# Designing a Minibinder for a Rothia Pyridoxamine 5'-Phosphate Oxidase Family Protein

The target, a pyridoxamine 5'-phosphate oxidase family protein from Rothia, or possibly one domain of it: MTSANPHDLPQLDERRCWELLRSHPYGRLAVAAAGVLDVFPVNHGVLGERLYFRTAEGGKLAGVVIGHDVAFEVDEVVNGVARSVVVHGRAEVVEDAGSIEGLDAEGVESYAPTVKTTWVRIVPERVTGREFEVGPEPPRG

The starting binder, 81 residues long: GMSPASREELEKLMRYTPNLFDLILENSSTAETAEKSKQDIAGKFGRRVFAIPGMTDEGVRQFQQVVIDFDRRLAARFPGQ

A model of the two together, with the target as the first chain:
């Protein structure tokens, strides 16, 4: 029996992709800059069809992600069904004062009062999702 | 009435909520997407309003009107949805 290739699995439609993104409080952000590939766990929020996260100014994440193409991923396995979503998009700084005040008040991630932070949004260019059964769960027993 | 500190907190939430609602409309391609984000924000900030010490019925009504006003904007943005 040939194992299923993950790239041949049924796709989630876009509505279900965004449902998964909204239902998880964190994911993995991948970025390639200057020949280095990095992956960061981030706590994200979703407003409409945009992803938001806050990061320390001058930190490694801010330095490598702003103004670059990125990929963001969430996944889950629930009742023997695996689901994953990848968002490919561009990361940009949120600069509007009203937006920053609203996002700060939402409180996606807390930072120490002395840490200067910036808000980054991911503007999606492509959203793809997969789902598949991981096999019957063994009887508990 | 409410203390000055409680009034200030309510006024912040009444300012911040429309700021996030503006982002929701800007970011959403369908009424369904906007509605989901509205429910998340209105629920989160609504719970904070109810928790303000000394909160009055008038204060709650003021916050509820922010959400009602957004419903009109959402309907206008996505007519027929």
């Amino acid at each position: 029996m040939t194992s299923a290739n993950p790239h041949d699995l049924p796709q989630l439609d876009e509505r279900r992709c965004w449902e998964l993104l909204r239902s998880h409080p964190y994911g993995r952000l991948a970025v390639a800059a200057a020949g280095v590939l990095d992956v960061f766990p981030v706590n994200h929020g979703v407003l409409g069809e945009r992803l938001y996260f806050r990061t320390a100014e001058g930190g490694k994440l801010a330095g490598v992600v702003i103004g670059h193409d990125v990929a963001f991923e969430v996944d889950e396995v629930v009742n023997g069904v695996a689901r994953s979503v990848v968002v490919h998009g561009r990361a940009e700084v949120v600069e509007d004062a009203g937006s920053i005040e609203g996002l700060d008040a939402e409180g996606v991630e807390s930072y120490a009062p002395t840490v200067k932070t910036t808000w980054v949004r991911i503007v999606p260019e492509r959203v793809t999702g997969r789902e598949f059964e991981v096999g019957p769960e063994p009887p508990r027993g | 009435g409410m203390s000055p500190a409680s009034r200030e907190e309510l006024e912040k939430l009444m300012r911040y909520t429309p700021n996030l609602f503006d982002l929701i409309l800007e970011n959403s391609s369908t009424a369904e997407t906007a509605e989901k984000s509205k429910q998340d924000i209105a629920g989160k900030f609504g719970r904070r309003v109810f928790a303000i010490p000394g909160m009055t019925d008038e204060g709650v009504r003021q916050f509820q009107q922010v959400v009602i006003d957004f419903d009109r904007r959402l309907a206008a943005r996505f007519p027929g949805q």

The site on the target includes a helical stretch from Gly98 to Glu106, the helical residues Arg15 and Arg22, and a Gly48–Glu49 loop between strands carrying Leu47, Arg50 and Tyr52. The binder meets it with two helices and their connecting loop.

All structures and binding outcomes here are computed by a model, not measured. Each design edits the current lead, initially the starting binder, and is compared with it.

## 1. Y16D

What happens when Tyr16, on the binder's first helix, becomes aspartate?

Result: The design is far less likely to bind, by the model, and has no reliable pose. Tyr16 rests against target Glu101 and Ala105. Aspartate removes the ring and probably puts negative charge near that glutamate.

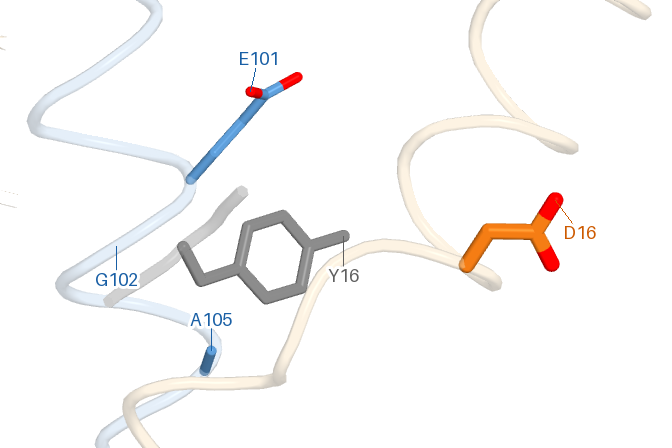
Y16D is overlaid on the earlier pose near target Glu101, Gly102 and Ala105, with the old side chain gray, the new one orange and target residues blue. The close-ups each come from a single predicted structure, whose polar contacts are dashed; only those that persist from model to model count as bonds in the text.

## 2. N27P, E32N, K36R

What about a proline ending the first helix, plus two edits on the second?

Result: This design falls far behind in the prediction, with no dependable pose. In the lead, binder Asn27 hydrogen-bonds to the target's Leu47 and Glu49 backbones and to Tyr52. Binder Glu32 pairs with target Arg15, and Lys36 leans on target Arg22. Proline cannot donate hydrogen bonds, but any of these edits could contribute.

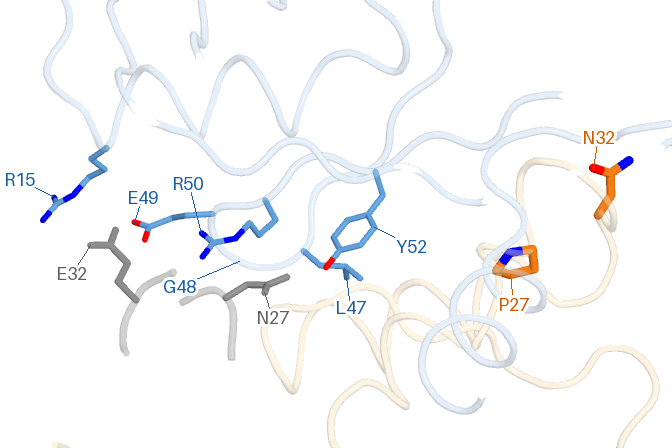
N27P and E32N are overlaid on the earlier pose near target Arg15, Leu47 to Arg50 and Tyr52.

## 3. Y16N, F45W, R48Y

How does the binder respond to changing three residues around target Ala105?

Result: It comes out behind in the prediction. Asn16 still touches target Glu101 and Ala105. On the second helix, however, Trp45 loses phenylalanine's packing against target Ala105 and Glu106, and Tyr48 loses arginine's hydrogen bond to the Ala105 backbone. Binder Ile41 also loses contact, suggesting that this helix loosens.

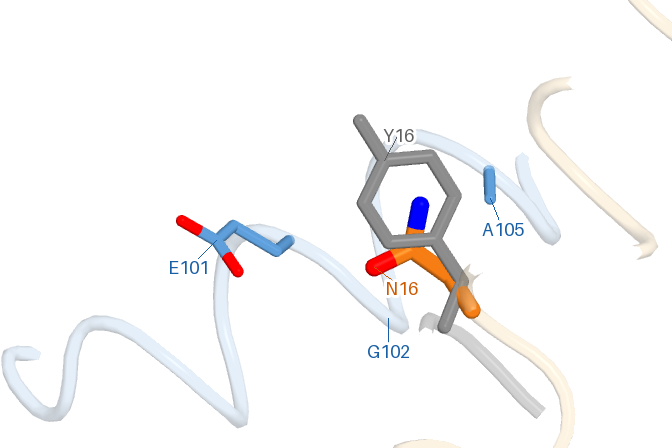
Y16N is shown beside target Glu101, Gly102 and Ala105.

## 4. N27Q, T33S, Q39D

What if binder position 27 grows, position 33 shrinks and position 39 gains a charge?

Result: By the model, binding is less likely. Gln27 gains a hydrogen bond to target Arg50 but loses those to Leu47 and Tyr52, perhaps because it is too long. Ser33 trades packing for hydrogen bonds at the target loop, and position 39 has no lasting contact. The effects cannot be separated.

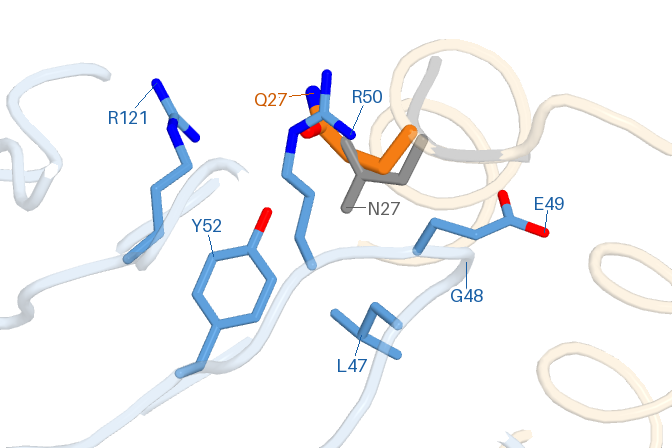
N27Q is shown with target Leu47 to Arg50, Tyr52 and Arg121.

## 5. E32N

What does E32N, on the binder's second helix, do alone?

Result: The prediction puts it far behind, without a trustworthy pose. Glu32 forms a salt bridge with target Arg15, and the shorter, neutral asparagine cannot. That loss seems to outweigh any relief from repulsion by nearby target Glu19. This edit alone could account for design 2.

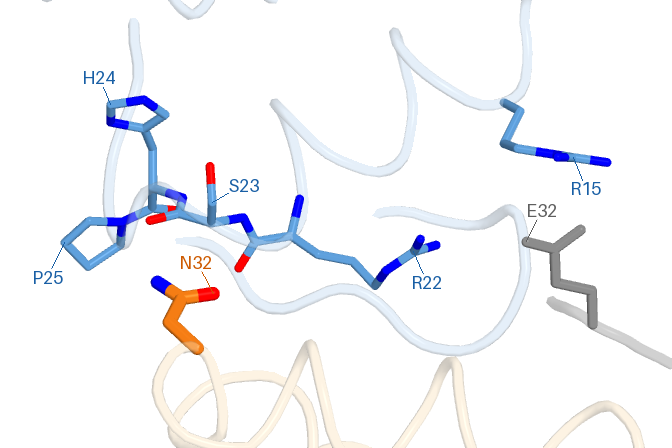
E32N is overlaid on the earlier pose near target Arg15 and Arg22 to Pro25.

## 6. S29A

What follows from removing the hydroxyl of Ser29, in the binder's connecting loop?

Result: The design is less likely to bind, by the model. Serine hydrogen-bonds to target Glu49 through both backbone and side chain. Alanine keeps only the backbone bond, so the hydroxyl appears to matter.

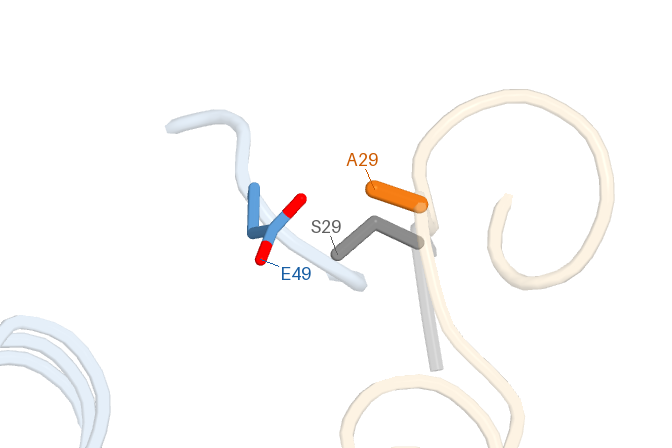
S29A is shown beside target Glu49.

## 7. N19Q

What happens if Asn19, on the binder's first helix, grows by one carbon?

Result: The design comes out ahead in the prediction and becomes the current lead, so N19Q carries forward. Asparagine hydrogen-bonds to the backbone of target Gly98. Glutamine still packs there but bonds instead to Glu101 and the Gly102 backbone. Its extra reach apparently gives it two partners in place of one.

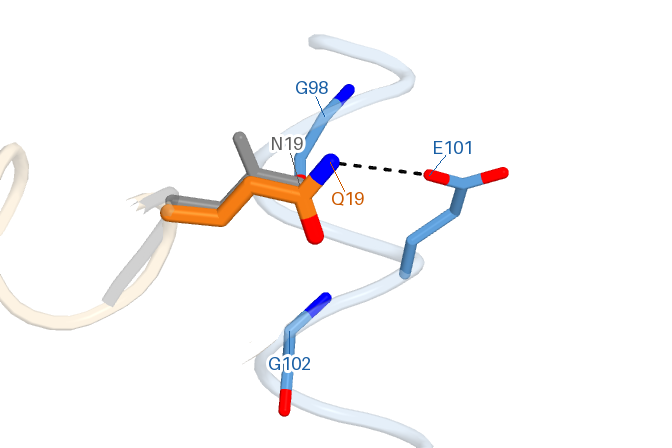
N19Q is shown with target Gly98, Glu101 and Gly102.

## 8. S37T

How does an extra methyl group fare at Ser37, on the binder's second helix?

Result: Binding becomes far less likely, by the model. Threonine keeps the hydrogen bond to the target's Gly48 backbone and adds contact with Leu47, but binder Ile24 loses its own contact with that leucine. The methyl may crowd a snug corner.

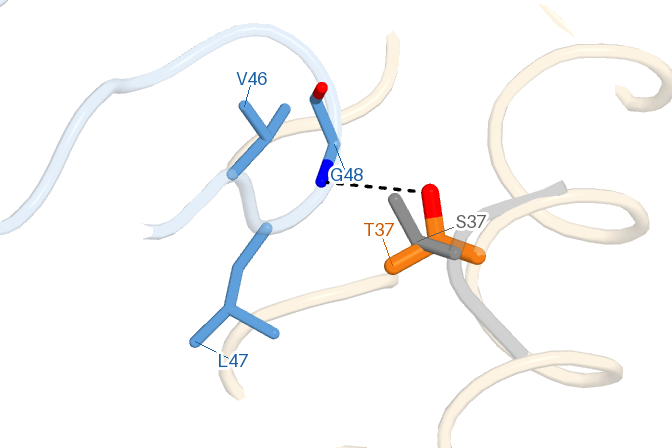
S37T is shown with target Val46, Leu47 and Gly48.

## 9. L20F, E26D, D40S

What about a ring at binder position 20, with shorter side chains at 26 and 40?

Result: The design lands far behind in the prediction, and its pose is uncertain. Leu20, on the first helix, fits against target Gly102 and Leu103. Binder Glu26 only grazes target Arg50, and Asp40 has no lasting contact. The ring's bulk is therefore a suspect, though unproven.

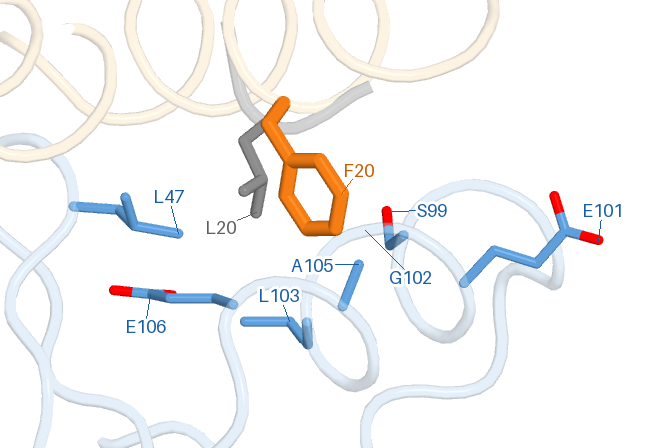
L20F is overlaid on the earlier pose near target Leu47, Ser99, Glu101 to Leu103, Ala105 and Glu106.

## 10. L20W

What does tryptophan alone do at binder position 20?

Result: By the model, this binder is far less likely to bind. The ring leaves target Gly102 and touches Leu47, Ile100 and Leu103, and the pose moves. Binder Arg15 and Gln19 lose their bonds to target Glu101, while Tyr16 leaves Ala105. Making room for the ring seems to displace the first helix.

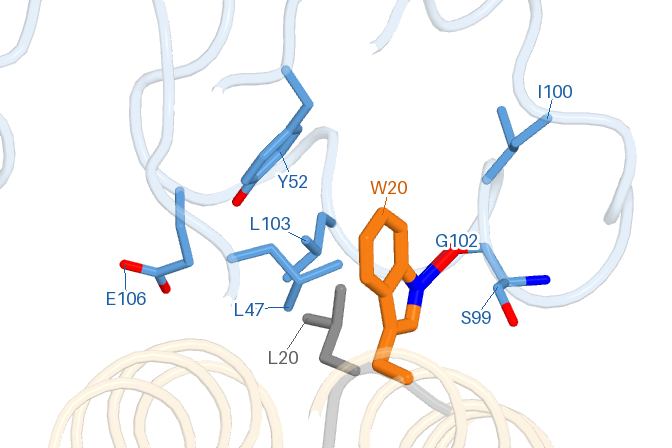
L20W is shown among target Leu47, Tyr52, Ser99, Ile100, Gly102, Leu103 and Glu106.

## 11. L20Q, I24V, E32Y

What if the binder takes an amide at 20, a smaller side chain at 24 and a ring at 32?

Result: It trails far behind in the prediction, with no credible pose. Gln20 is polar where leucine meets target Leu103, Val24 has less reach toward target Leu47, and Tyr32 cannot form a salt bridge with target Arg15. Each could be costly.

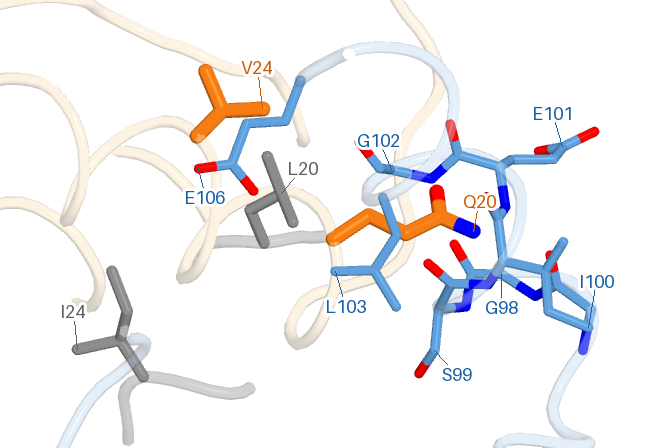
L20Q and I24V are overlaid on the earlier pose near target Ala97 to Leu103 and Glu106.

## 12. G1S

What comes of serine at the binder's N-terminus?

Result: The prediction is about level, and the current lead stays. Neither glycine nor serine makes lasting contact with the target here.

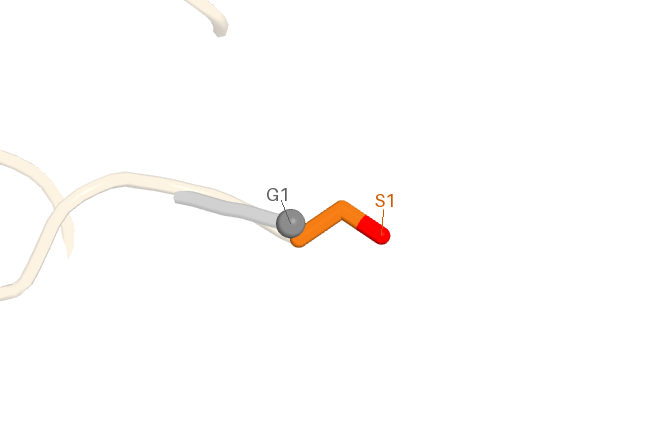
G1S is shown, with no target residue close enough to draw.

## 13. M14K, N27D, T33S

How do charges at binder positions 14 and 27 combine with serine at 33?

Result: The design is about as likely to bind, by the model, and is not kept. Asp27 loses the hydrogen bond to target Leu47, keeps the one to Tyr52 and gains a salt bridge with Arg50. Ser33 gives up packing and hydrogen-bonds to target Arg22, Gly48 and Glu49. Position 14 stays out of contact. Gains and losses may cancel.

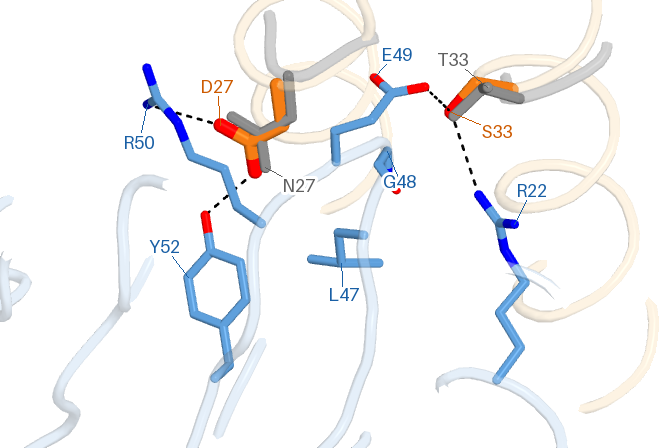
N27D and T33S are shown with target Arg22, Leu47 to Arg50 and Tyr52.

## 14. M14K

What does M14K, on the binder's first helix, do by itself?

Result: The prediction hardly moves, and the edit is dropped. Neither side chain steadily touches the target. This suggests that the other two edits in design 13 are jointly near neutral.

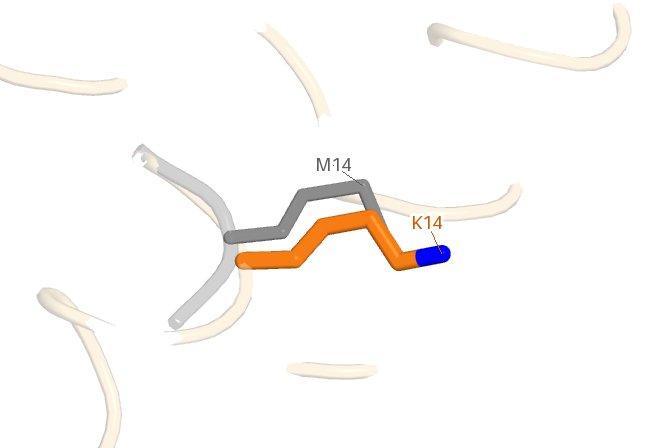
M14K is shown, with no target residue near enough to draw.

## 15. L20A, S37L, R48L

What happens with nonpolar replacements at three of the binder's contact positions?

Result: The model finds binding far less likely and settles on no clear pose. Ala20 offers less surface to target Gly102 and Leu103. Leucines at binder positions 37 and 48 cannot make the side-chain hydrogen bonds to the target's Gly48 and Ala105 backbones. No single edit can be blamed.

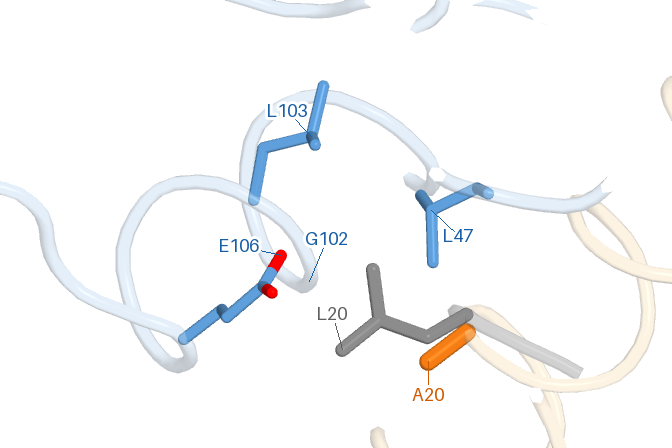
L20A is overlaid on the earlier pose near target Leu47, Gly102, Leu103 and Glu106.

## 16. R48Y

How does R48Y, on the binder's second helix, fare alone?

Result: It comes out far behind in the prediction. Arginine hydrogen-bonds to the backbone of target Ala105, whereas tyrosine only brushes Ala105 and Glu106. A long, flexible donor seems to suit this spot.

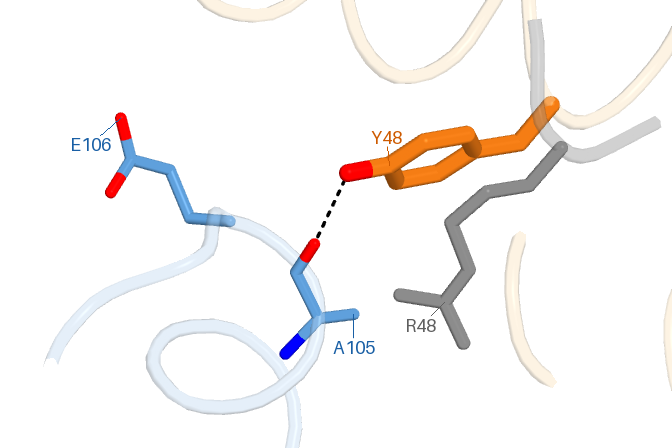
R48Y is shown beside target Ala105 and Glu106.

## 17. I24L

What if Ile24, on the binder's first helix, becomes its isomer leucine?

Result: Binding is less likely, by the model. Isoleucine packs against target Leu47, while leucine scarcely reaches it. Binder Asn27 and Ile41 also lose some packing. With size unchanged, the branching pattern is the probable cause.

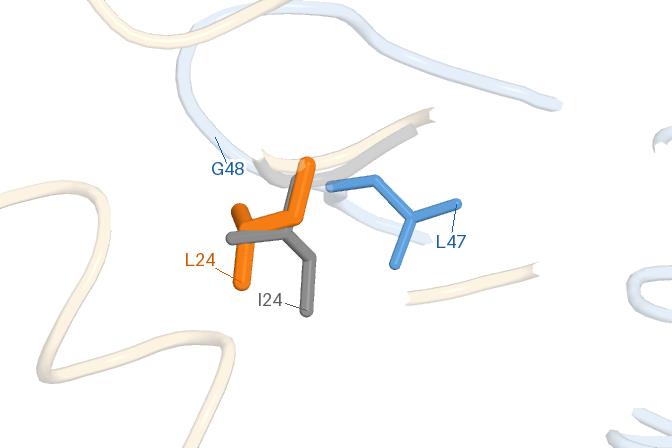
I24L is shown beside target Leu47 and Gly48.

## 18. T33V, F50R, I52V

What about two edits on the binder's second helix and one in the following loop?

Result: This design moves ahead in the prediction and becomes the current lead, keeping all three edits. Val33 retains threonine's packing on target Gly48 and Glu49 but lacks its hydrogen bond to Glu49. Binder Glu32 no longer sits close to the like-charged target Glu19. Binder positions 50 and 52 make no lasting target contact, before or after. The contacts do not clearly explain the gain, and no edit can take sole credit.

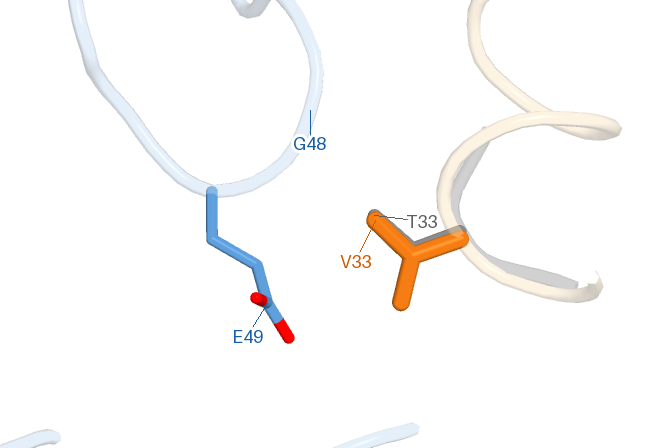
T33V is shown beside target Gly48 and Glu49.

## What does this target want from a binder?

The best design overall is design 18, carrying N19Q, T33V, F50R and I52V: GMSPASREELEKLMRYTPQLFDLILENSSTAEVAEKSKQDIAGKFGRRVRAVPGMTDEGVRQFQQVVIDFDRRLAARFPGQ

It comes out far ahead of the starting binder in the prediction, with a confidently modelled interface.

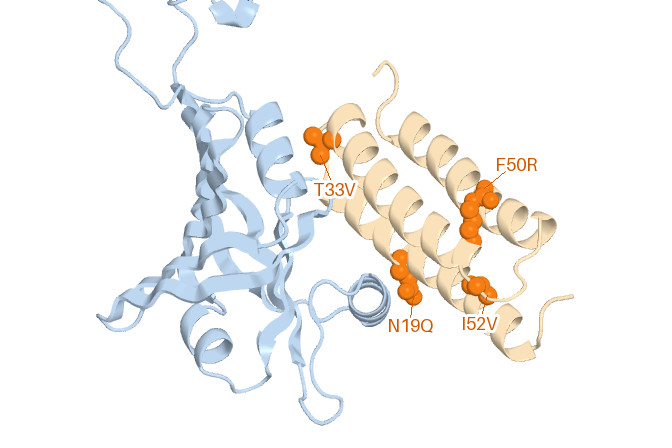
The final complex shows the target in pale blue, the binder in pale orange and the side chains changed from the start as orange spheres.

The predictions favor a closely fitted nonpolar center, with binder Leu20, Leu23 and Ile24 covering target Leu47, Gly102 and Leu103. Along the target's helix, they favor the binder's Tyr16 for packing, Gln19 for reaching Glu101 and Gly102, and Arg48 for bonding to the Ala105 backbone.

At the target's loop, they favor compact hydrogen-bonding side chains on the binder: serine at 29 and 37, and asparagine at 27, where aspartate may also serve. Valine fits at binder position 33, and glutamate is preferred at 32, facing target Arg15.

The predictions weigh against extra bulk at binder positions 20 and 37, different branching at 24, negative charge at 16, and removing the polar groups that Ser29, Glu32 and Arg48 present to the target.